# Fitting an antibody to an acidic site on a PEGA domain

Carboxylates are costly to bury: a binder that strips away their water must offer hydrogen bonds or positive charges in return. This site on a bacterial PEGA domain-containing protein combines a run of aspartates with strands bearing glutamates, arginines and nonpolar side chains, so an antibody Fv must match several chemistries at once.

Target sequence: MRIEITPKEPMHLRVRYNGKIIWDETLEPGKHDIEVEHPKTCGTAELSLVEDDDSEFPIASAEYGDCKCDGGHTA

Starting Fv: VH: DVQLKQSGSSLVQPSQSLSVTCTVSGFSLTSYLVHWVRQSPGKGLEWLGVIKRDGGAKYNAAFISRLSITKDNSKSQVFFKMNSLQARDTAIYYCARINRLEESSGALNYWGQGTSVTVSS VL: DIQVTQTPSSLSASLGGKVTITCKTSQDIFYGLAWYQHKPGKGPRLLIHYLSNLAPGIPSRFSGSGSGRDYSFSISNLEPEDIATYYCLQYVRGYTFGGGTKLEIK

This is the structural model for those sequences.
């Protein structure tokens, strides 16, 4: 999953692949261009903002592999 | 071992205050937040608020005027205080923490044993 | 911010049967849904998180699904130990529980 983002303040981001954390970073302000490596299995990557109250607000998602299941979400 | 241990049950008269201490072990209050949830006969489970890493708190809007959550990191203690209790505040009060990151969502997985609070005249 | 409406508030079912409980949300919560079991004298028990992921030690007769604003939780092959109150929780924007469903087994 490729992430291009320019935070104005420190931002805690998390990528889950089929619900499992595969990447979790706090990005400093400025431009970032990040490639997040994911499993080769069929699945969905979800990028979320981790809030300061433990909630996770989804920003974007992408489907990978030949999945025959319904239910992707858009950013 | 992750554990959250709460102070014991309380009988409170109307308009009085409730204080509950949650003592944690197996993790640091600088690393994890502690949430507060109650279970009441009328409304079931309700999220009340959370104490953040920096010592600030976030509250459910319905409780913000009478709720104070603080902590002491060095003592591994979280302090829950609610003012102006009424009969509808009769409930079991819980402190809780999220799952470990490896297993995890932001869902609450570790719970204190609960503190039963009865408000009567 | 996010309102959660859980239905039904109570239901009764037979041993070995199947029940389905729903939560409707005021906005899309994607995968940020959990389901809890609560029994008198015990703390809440996490059953399902991330929409459909079973918590450790939870049998596969428990399931969760849904999308958009409509979410479902099912228990198949009902056992006497399943007598409890069940709650959904959204954790996408703050933390909001559903109103609960009391399950009785006859």
């Amino acid at each position: 999953m490729r992430i291009e983002i320019t935070p104005k303040e420190p931002m805690h981001l998390r990528v889950r692949y089929n619900g499992k954390i595969i990447w979790d970073e706090t990005l400093e302000p400025g431009k970032h261009d990040i490639e997040v490596e994911h499993p080769k299995t069929c699945g969905t990557a979800e990028l979320s903002l981790v809030e300061d109250d433990d909630s996770e607000f989804p920003i974007a998602s992408a489907e990978y592999g030949d999945c025959k299941c319904d239910g992707g979400h858009t950013a | 071992d992750v554990q959250l241990k709460q102070s014991g049950s309380s009988l409170v008269q109307p308009s009085q205050s409730l204080s509950v201490t949650c003592t944690v072990s197996g993790f640091s209050l600088t690393s994890y937040l502690v949430h507060w949830v109650r279970q009441s006969p009328g409304k079931g489970l309700e999220w009340l608020g959370v104490i953040k890493r920096d010592g600030g708190a976030k509250y459910n809007a319905a409780f913000i005027s009478r709720l104070s959550i603080t902590k002491d990191n060095s003592k591994s203690q979280v302090f829950f205080k609610m003012n102006s209790l009424q009969a509808r505040d009769t409930a079991i009060y819980y402190c809780a923490r999220i799952n470990r990151l490896e297993e995890s969502s932001g869902a609450l997985n570790y719970w204190g044993q609960g503190t039963s609070v009865t408000v009567s005249s | 911010d996010i309102q959660v409406t859980q239905t039904p508030s109570s239901l009764s079912a037979s041993l070995g049967g199947k029940v389905t409980i729903t939560c409707k949300t005021s906005q899309d919560i994607f995968y940020g849904l959990a389901w809890y079991q609560h029994k008198p004298g015990k703390g809440p028990r996490l059953l399902i998180h991330y929409l459909s992921n079973l918590a450790p030690g939870i049998p596969s007769r428990f399931s969760g699904s849904g999308s958009g604003r409509d979410y479902s939780f099912s228990i198949s092959n009902l056992e006497p130990e399943d007598i409890a109150t069940y709650y959904c929780l959204q954790y996408v924007r703050g933390y909001t529980f559903g109103g609960g469903t009391k399950l009785e087994i006859k």

H: and L: mark the antibody's heavy and light chains, each numbered sequentially, and unprefixed residues belong to the target. All structures and binding changes here are computed, not measured.

Initially, the heavy chain surrounds D52, D53 and D54, while the light chain covers E46 and the strand through P58. Each mutant is compared with the parent sequence, the best design so far.

## H:S104E

H:S104E leaves predicted binding essentially unchanged. This CDR-H3 position keeps its backbone hydrogen bond to R16, and the glutamate also rests against K20 and I21 and bonds to the I21 backbone. The extra contacts bring no clear benefit, so serine stays.

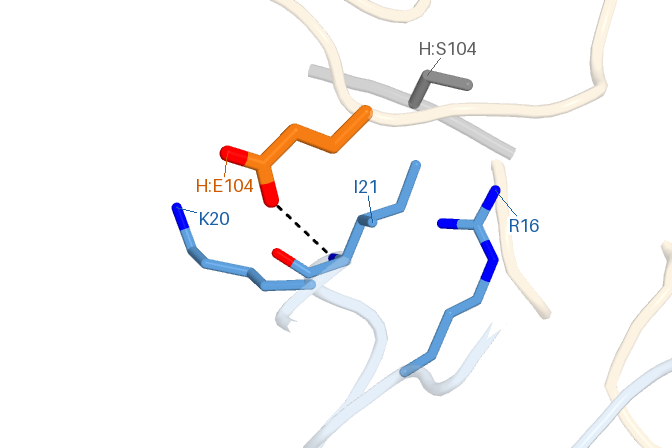
H:S104E, with the old side chain gray, the new one orange, and target residues R16, K20 and I21 blue. Only one of the repeated predictions is pictured each time, with dashes for its possible hydrogen bonds; some don't hold up in repeat predictions, and the text doesn't count them.

## H:L33S + L:Y95R

H:L33S + L:Y95R comes out behind in the prediction. In the parent sequence, H:L33 lies against D53 and D54, while L:Y95 covers D54 and S55 and bonds to the D54 backbone. The mutant cannot be placed reliably, and neither substitution can be blamed alone.

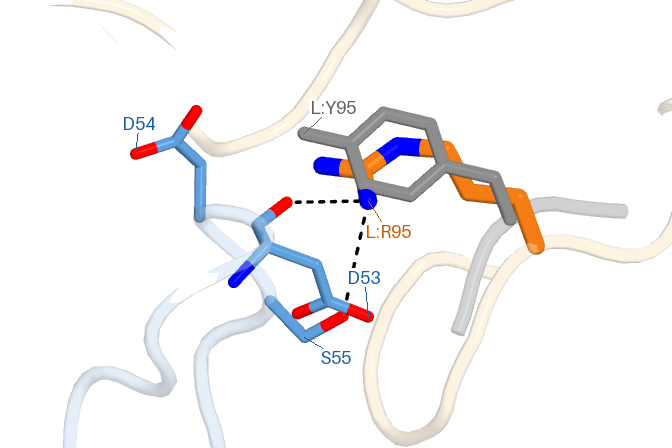
L:Y95R beside D53, D54 and S55.

## L:Y31F

L:Y31F is expected to hurt binding. The CDR-L1 tyrosine sits against E46, and phenylalanine keeps its ring without the hydroxyl. The mutant's pose is uncertain, but the carboxylate plausibly prefers a polar neighbour.

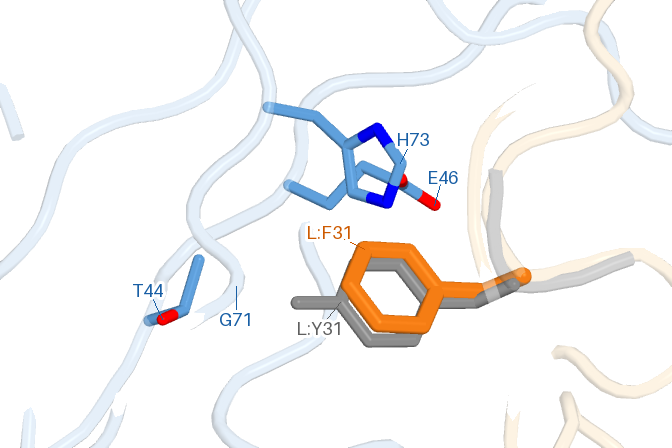
L:Y31F laid onto the parent's pose, near T44, E46, G71 and H73.

## H:L101G

H:L101G gives a large predicted gain. The CDR-H3 leucine only grazes R14 and I21, and glycine just brushes I21. The new contacts arise elsewhere: L:N53 bonds to the G19 backbone, and L:Y91 settles against E56. Less bulk or a more flexible loop may let the Fv seat better. This mutant becomes the parent sequence.

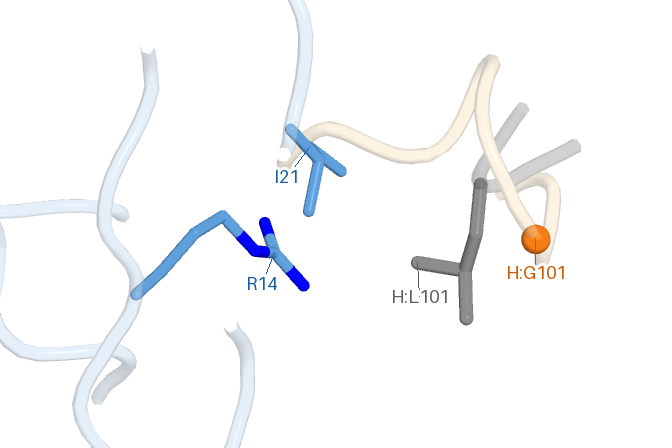
H:L101G near R14 and I21.

## H:L33N + H:S105T

H:L33N + H:S105T falls far behind in the prediction. It replaces the CDR-H1 leucine lying on D53 and D54 and adds a methyl group to a CDR-H3 serine that skims R14, R16 and E56. No dependable pose emerges to separate their effects.

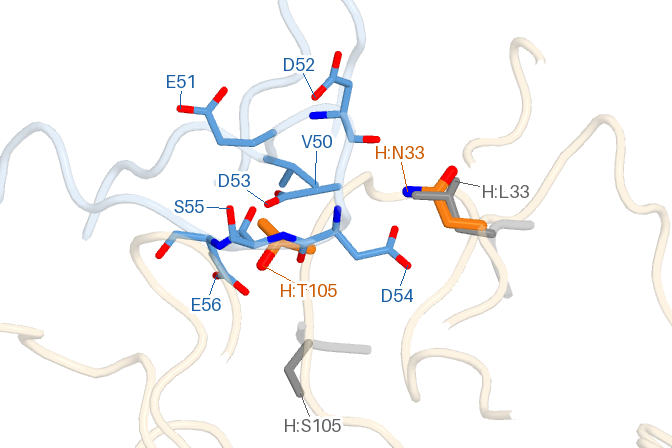
H:L33N + H:S105T laid onto the parent's pose, with target residues V50 through E56.

## H:E102I + H:S104R

A large predicted loss follows H:E102I + H:S104R. Beforehand, H:E102 scarcely reaches I21 and H:S104 bonds through its backbone to R16; afterward, the binding geometry is unresolved. Arginine might be repelled by R14 and R16, although the isoleucine could also be responsible.

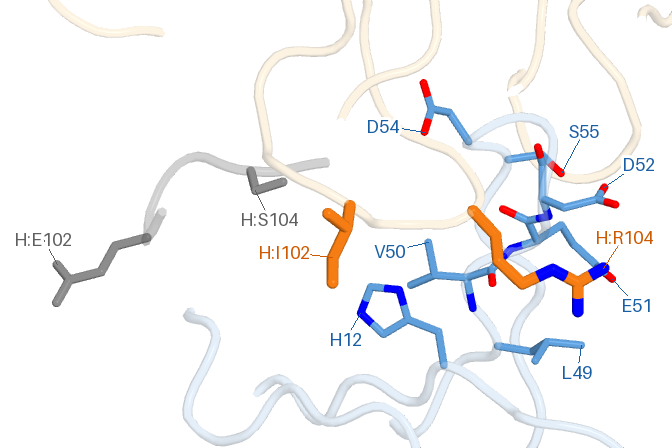
H:E102I + H:S104R laid onto the parent's pose, with target residues including H12, E51, D52 and D54.

## H:L33N

H:L33N alone is expected to hurt badly. Asparagine is about the size of leucine but polar, and replacing the nonpolar contact with D53 and D54 leaves no trustworthy pose. In this parent sequence, it causes a large loss even without H:S105T.

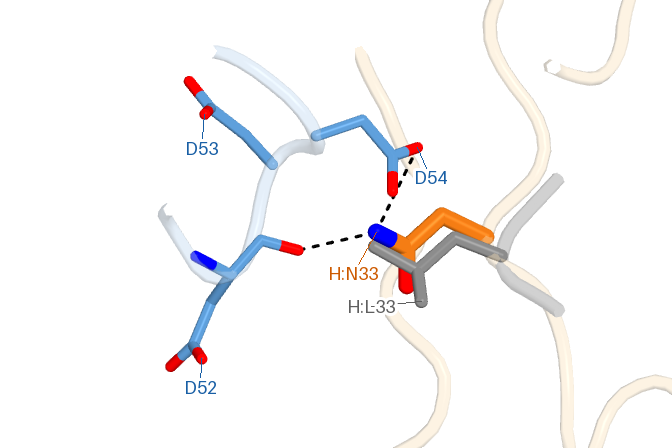
H:L33N beside D52, D53 and D54.

## H:S104M + L:L51Q

H:S104M + L:L51Q yields a predicted loss. Methionine retains the backbone bond to R16 and leans on R14, while CDR-L2 position L:51 makes no lasting target contact as either residue. These contacts do not explain the loss.

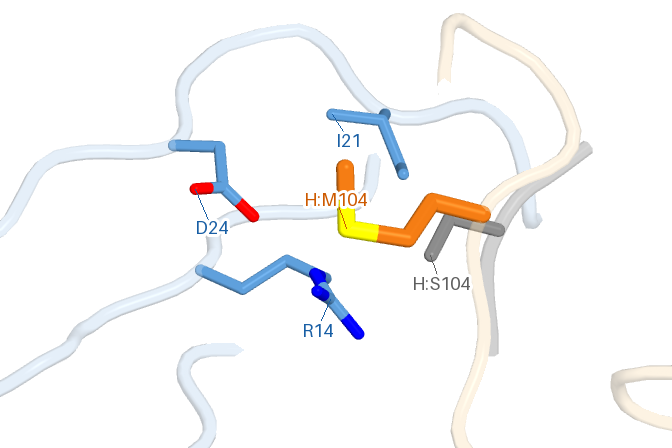
H:S104M near R14, I21 and D24.

## H:S104Y

The prediction puts H:S104Y behind the parent sequence. The backbone bond to R16 survives, but the ring adds no contact, and both the L:N53 bond to G19 and the L:Y91 packing against E56 disappear. A bulky ring here may shift how the light chain sits.

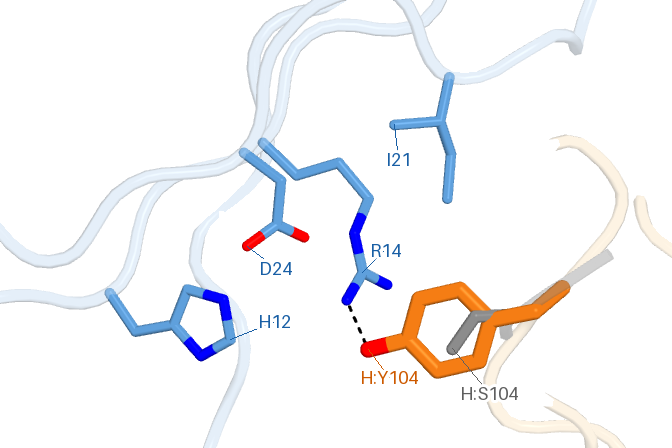
H:S104Y with H12, R14, I21 and D24.

## L:G94H

L:G94H brings a large predicted loss. This CDR-L3 glycine lies just within reach of D53 and S55, and the histidine mutant has no well-defined placement. The loop may lack room for a ring or need backbone angles that favor glycine.

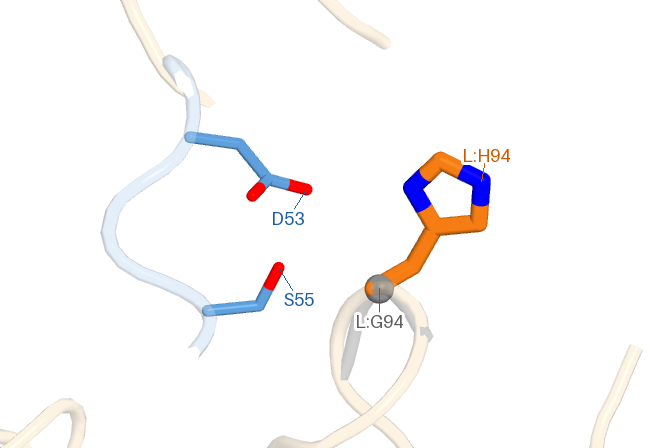
L:G94H near D53 and S55.

## H:N99E + H:N109A

H:N99E + H:N109A is expected to hurt. Neither CDR-H3 position steadily touches the target before or after. However, H:E102 gains a backbone-to-backbone bond with I21, while L:N53 loses its bond to G19 and L:Y91 its packing against E56. This suggests an indirect effect through loop shape.

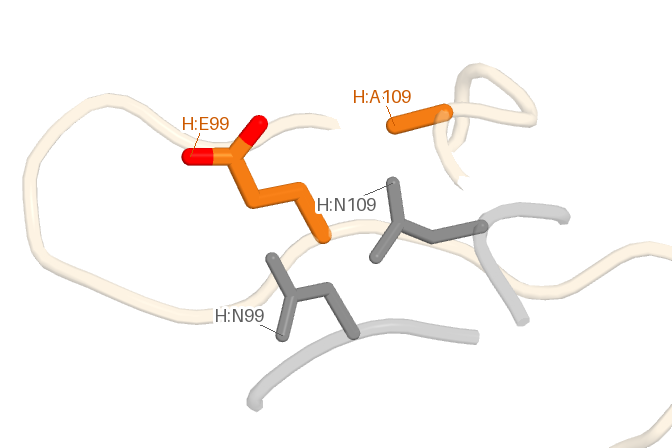
H:N99E + H:N109A, with no target residue close enough to draw.

## L:L51V + L:R93I

L:L51V + L:R93I comes out far behind in the prediction. L:L51 has no stable target contact, whereas L:R93 in CDR-L3 lies against F57. Branched isoleucine may fit that ring less well than long, flexible arginine, but with paired substitutions and no reliable pose, the cause remains open.

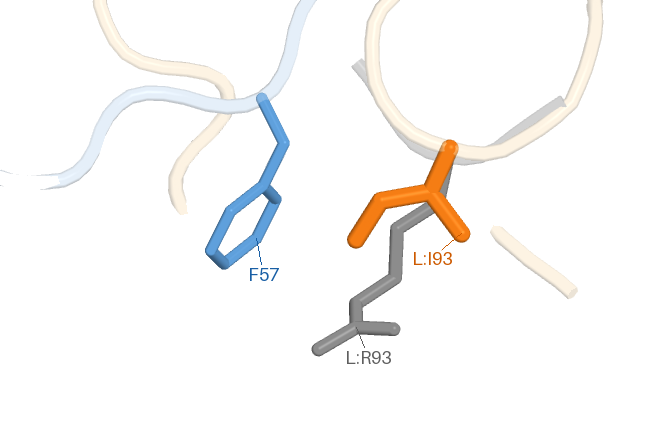
L:R93I laid onto the parent's pose, beside F57.

## H:S104E in the H:L101G background

H:S104E again makes no appreciable predicted difference. The glutamate keeps the backbone bond to R16 and now lies along R14, forming a salt bridge. It also approaches D24, whose like charge may offset the attraction. The parent sequence is unchanged.

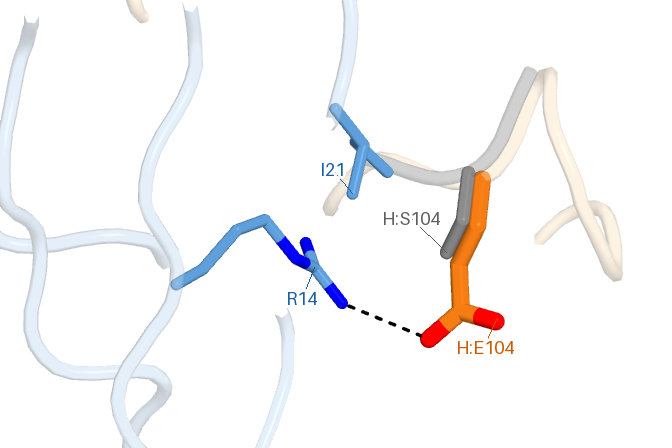
H:S104E near R14 and I21.

## H:L33N + H:S104E

H:L33N + H:S104E comes out ahead in the prediction. Where leucine offered only packing, H:N33 hydrogen-bonds to D54 and the D52 backbone while still resting against D54. H:E104 again bridges to R14, bonds to R16 and sits near D24. H:H35 loses its packing against D54 but keeps its hydrogen bond.

On this same parent sequence, H:L33N alone is a large loss and H:S104E alone is neutral, so the gain belongs to the combination. Perhaps the R14 salt bridge steadies a pose in which the amide can find its partners. Both substitutions are carried forward.

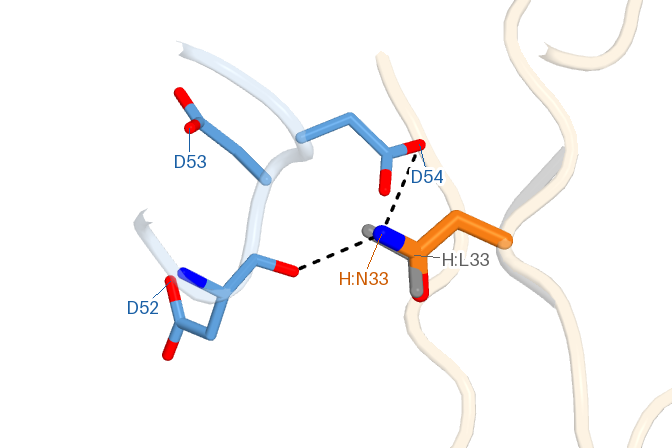
H:L33N with D52, D53 and D54.

## L:Y31R

L:Y31R produces a predicted gain. In the current parent sequence, the tyrosine both touches and hydrogen-bonds to E46; arginine replaces this with a salt bridge. Together with the loss from phenylalanine, this suggests that E46 favors a hydrogen-bond donor, especially a charged one. L:Y31R joins the parent sequence.

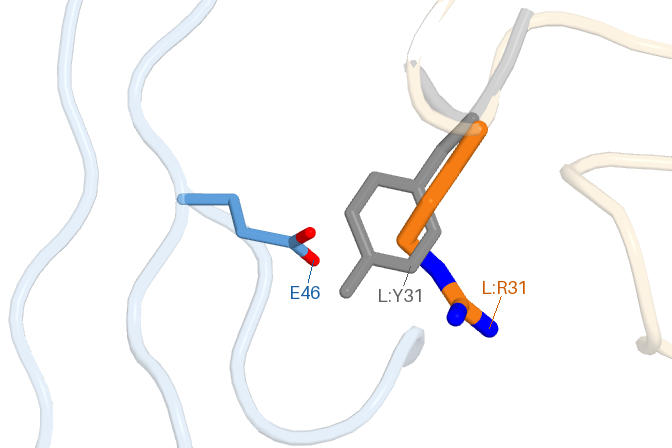
L:Y31R beside E46.

## H:N33A

H:N33A is expected to hurt binding. Alanine hardly reaches D52 and D54 and cannot make the amide's hydrogen bonds. H:V50 gains contact with D53, apparently too little to compensate, which supports a role for the asparagine's bonds in this background.

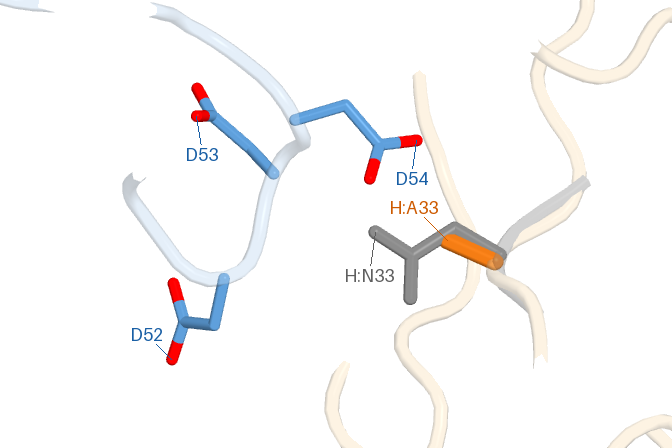
H:N33A near D52, D53 and D54.

## H:H35K

H:H35K incurs a large predicted loss. Lysine exchanges the CDR-H1 histidine's hydrogen bond to D54 for a salt bridge and bonds to the D53 backbone. Meanwhile, L:Y95 loses its hydrogen bond and packing with D54. That disruption, perhaps with the cost of burying lysine's charge, seems to outweigh the new attraction.

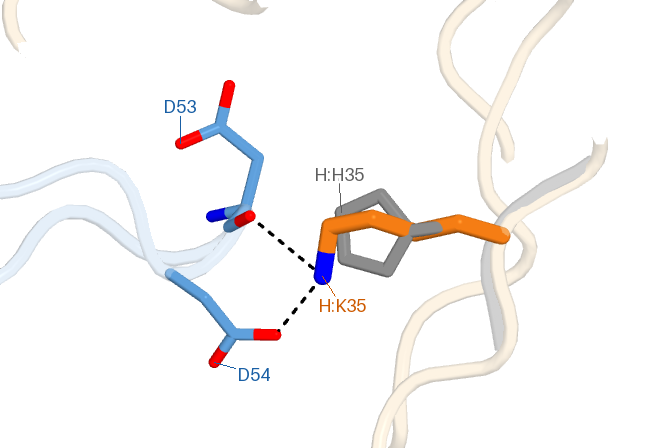
H:H35K beside D53 and D54.

## H:L33N + H:L101G + H:S104E + L:Y31R

The best design carries these four substitutions and comes out far ahead of the start in the prediction, with a confidently modelled interface.

Final Fv: VH: DVQLKQSGSSLVQPSQSLSVTCTVSGFSLTSYNVHWVRQSPGKGLEWLGVIKRDGGAKYNAAFISRLSITKDNSKSQVFFKMNSLQARDTAIYYCARINRGEEESGALNYWGQGTSVTVSS VL: DIQVTQTPSSLSASLGGKVTITCKTSQDIFRGLAWYQHKPGKGPRLLIHYLSNLAPGIPSRFSGSGSGRDYSFSISNLEPEDIATYYCLQYVRGYTFGGGTKLEIK

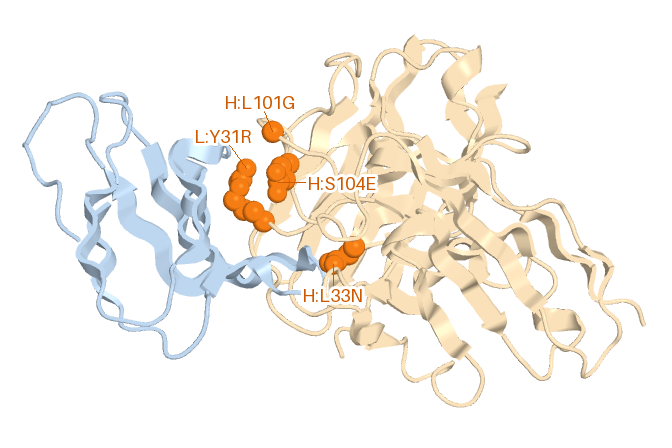
The final complex, with the target pale blue, the binder pale orange, and side chains that differ from the start as orange spheres.

## What this target wants from a binder

At the aspartates, the predictions favor well-placed donors and positive charges. H:K52, H:K58 and H:R53 pair with D52, D53 and D54, respectively, while H:N33, H:H35 and L:Y95 supply hydrogen bonds around D54. Asparagine at H:33 is favored only alongside glutamate at H:104, which faces R14.

Along the strands, the predictions favor arginine at L:31 opposite E46, which L:Y50 also engages. L:F30, L:V92 and L:R93 provide packing surface for F57 and P58, and L:Y91 pairs backbones with E56. At H:101, glycine is preferred to leucine.

The predictions argue against phenylalanine at L:31, alanine at H:33, tyrosine at H:104, histidine at L:94 and lysine at H:35. Even on this acidic surface, a new salt bridge is not always expected to help, so each substitution must be weighed with the contacts it disturbs and the sequence that carries it.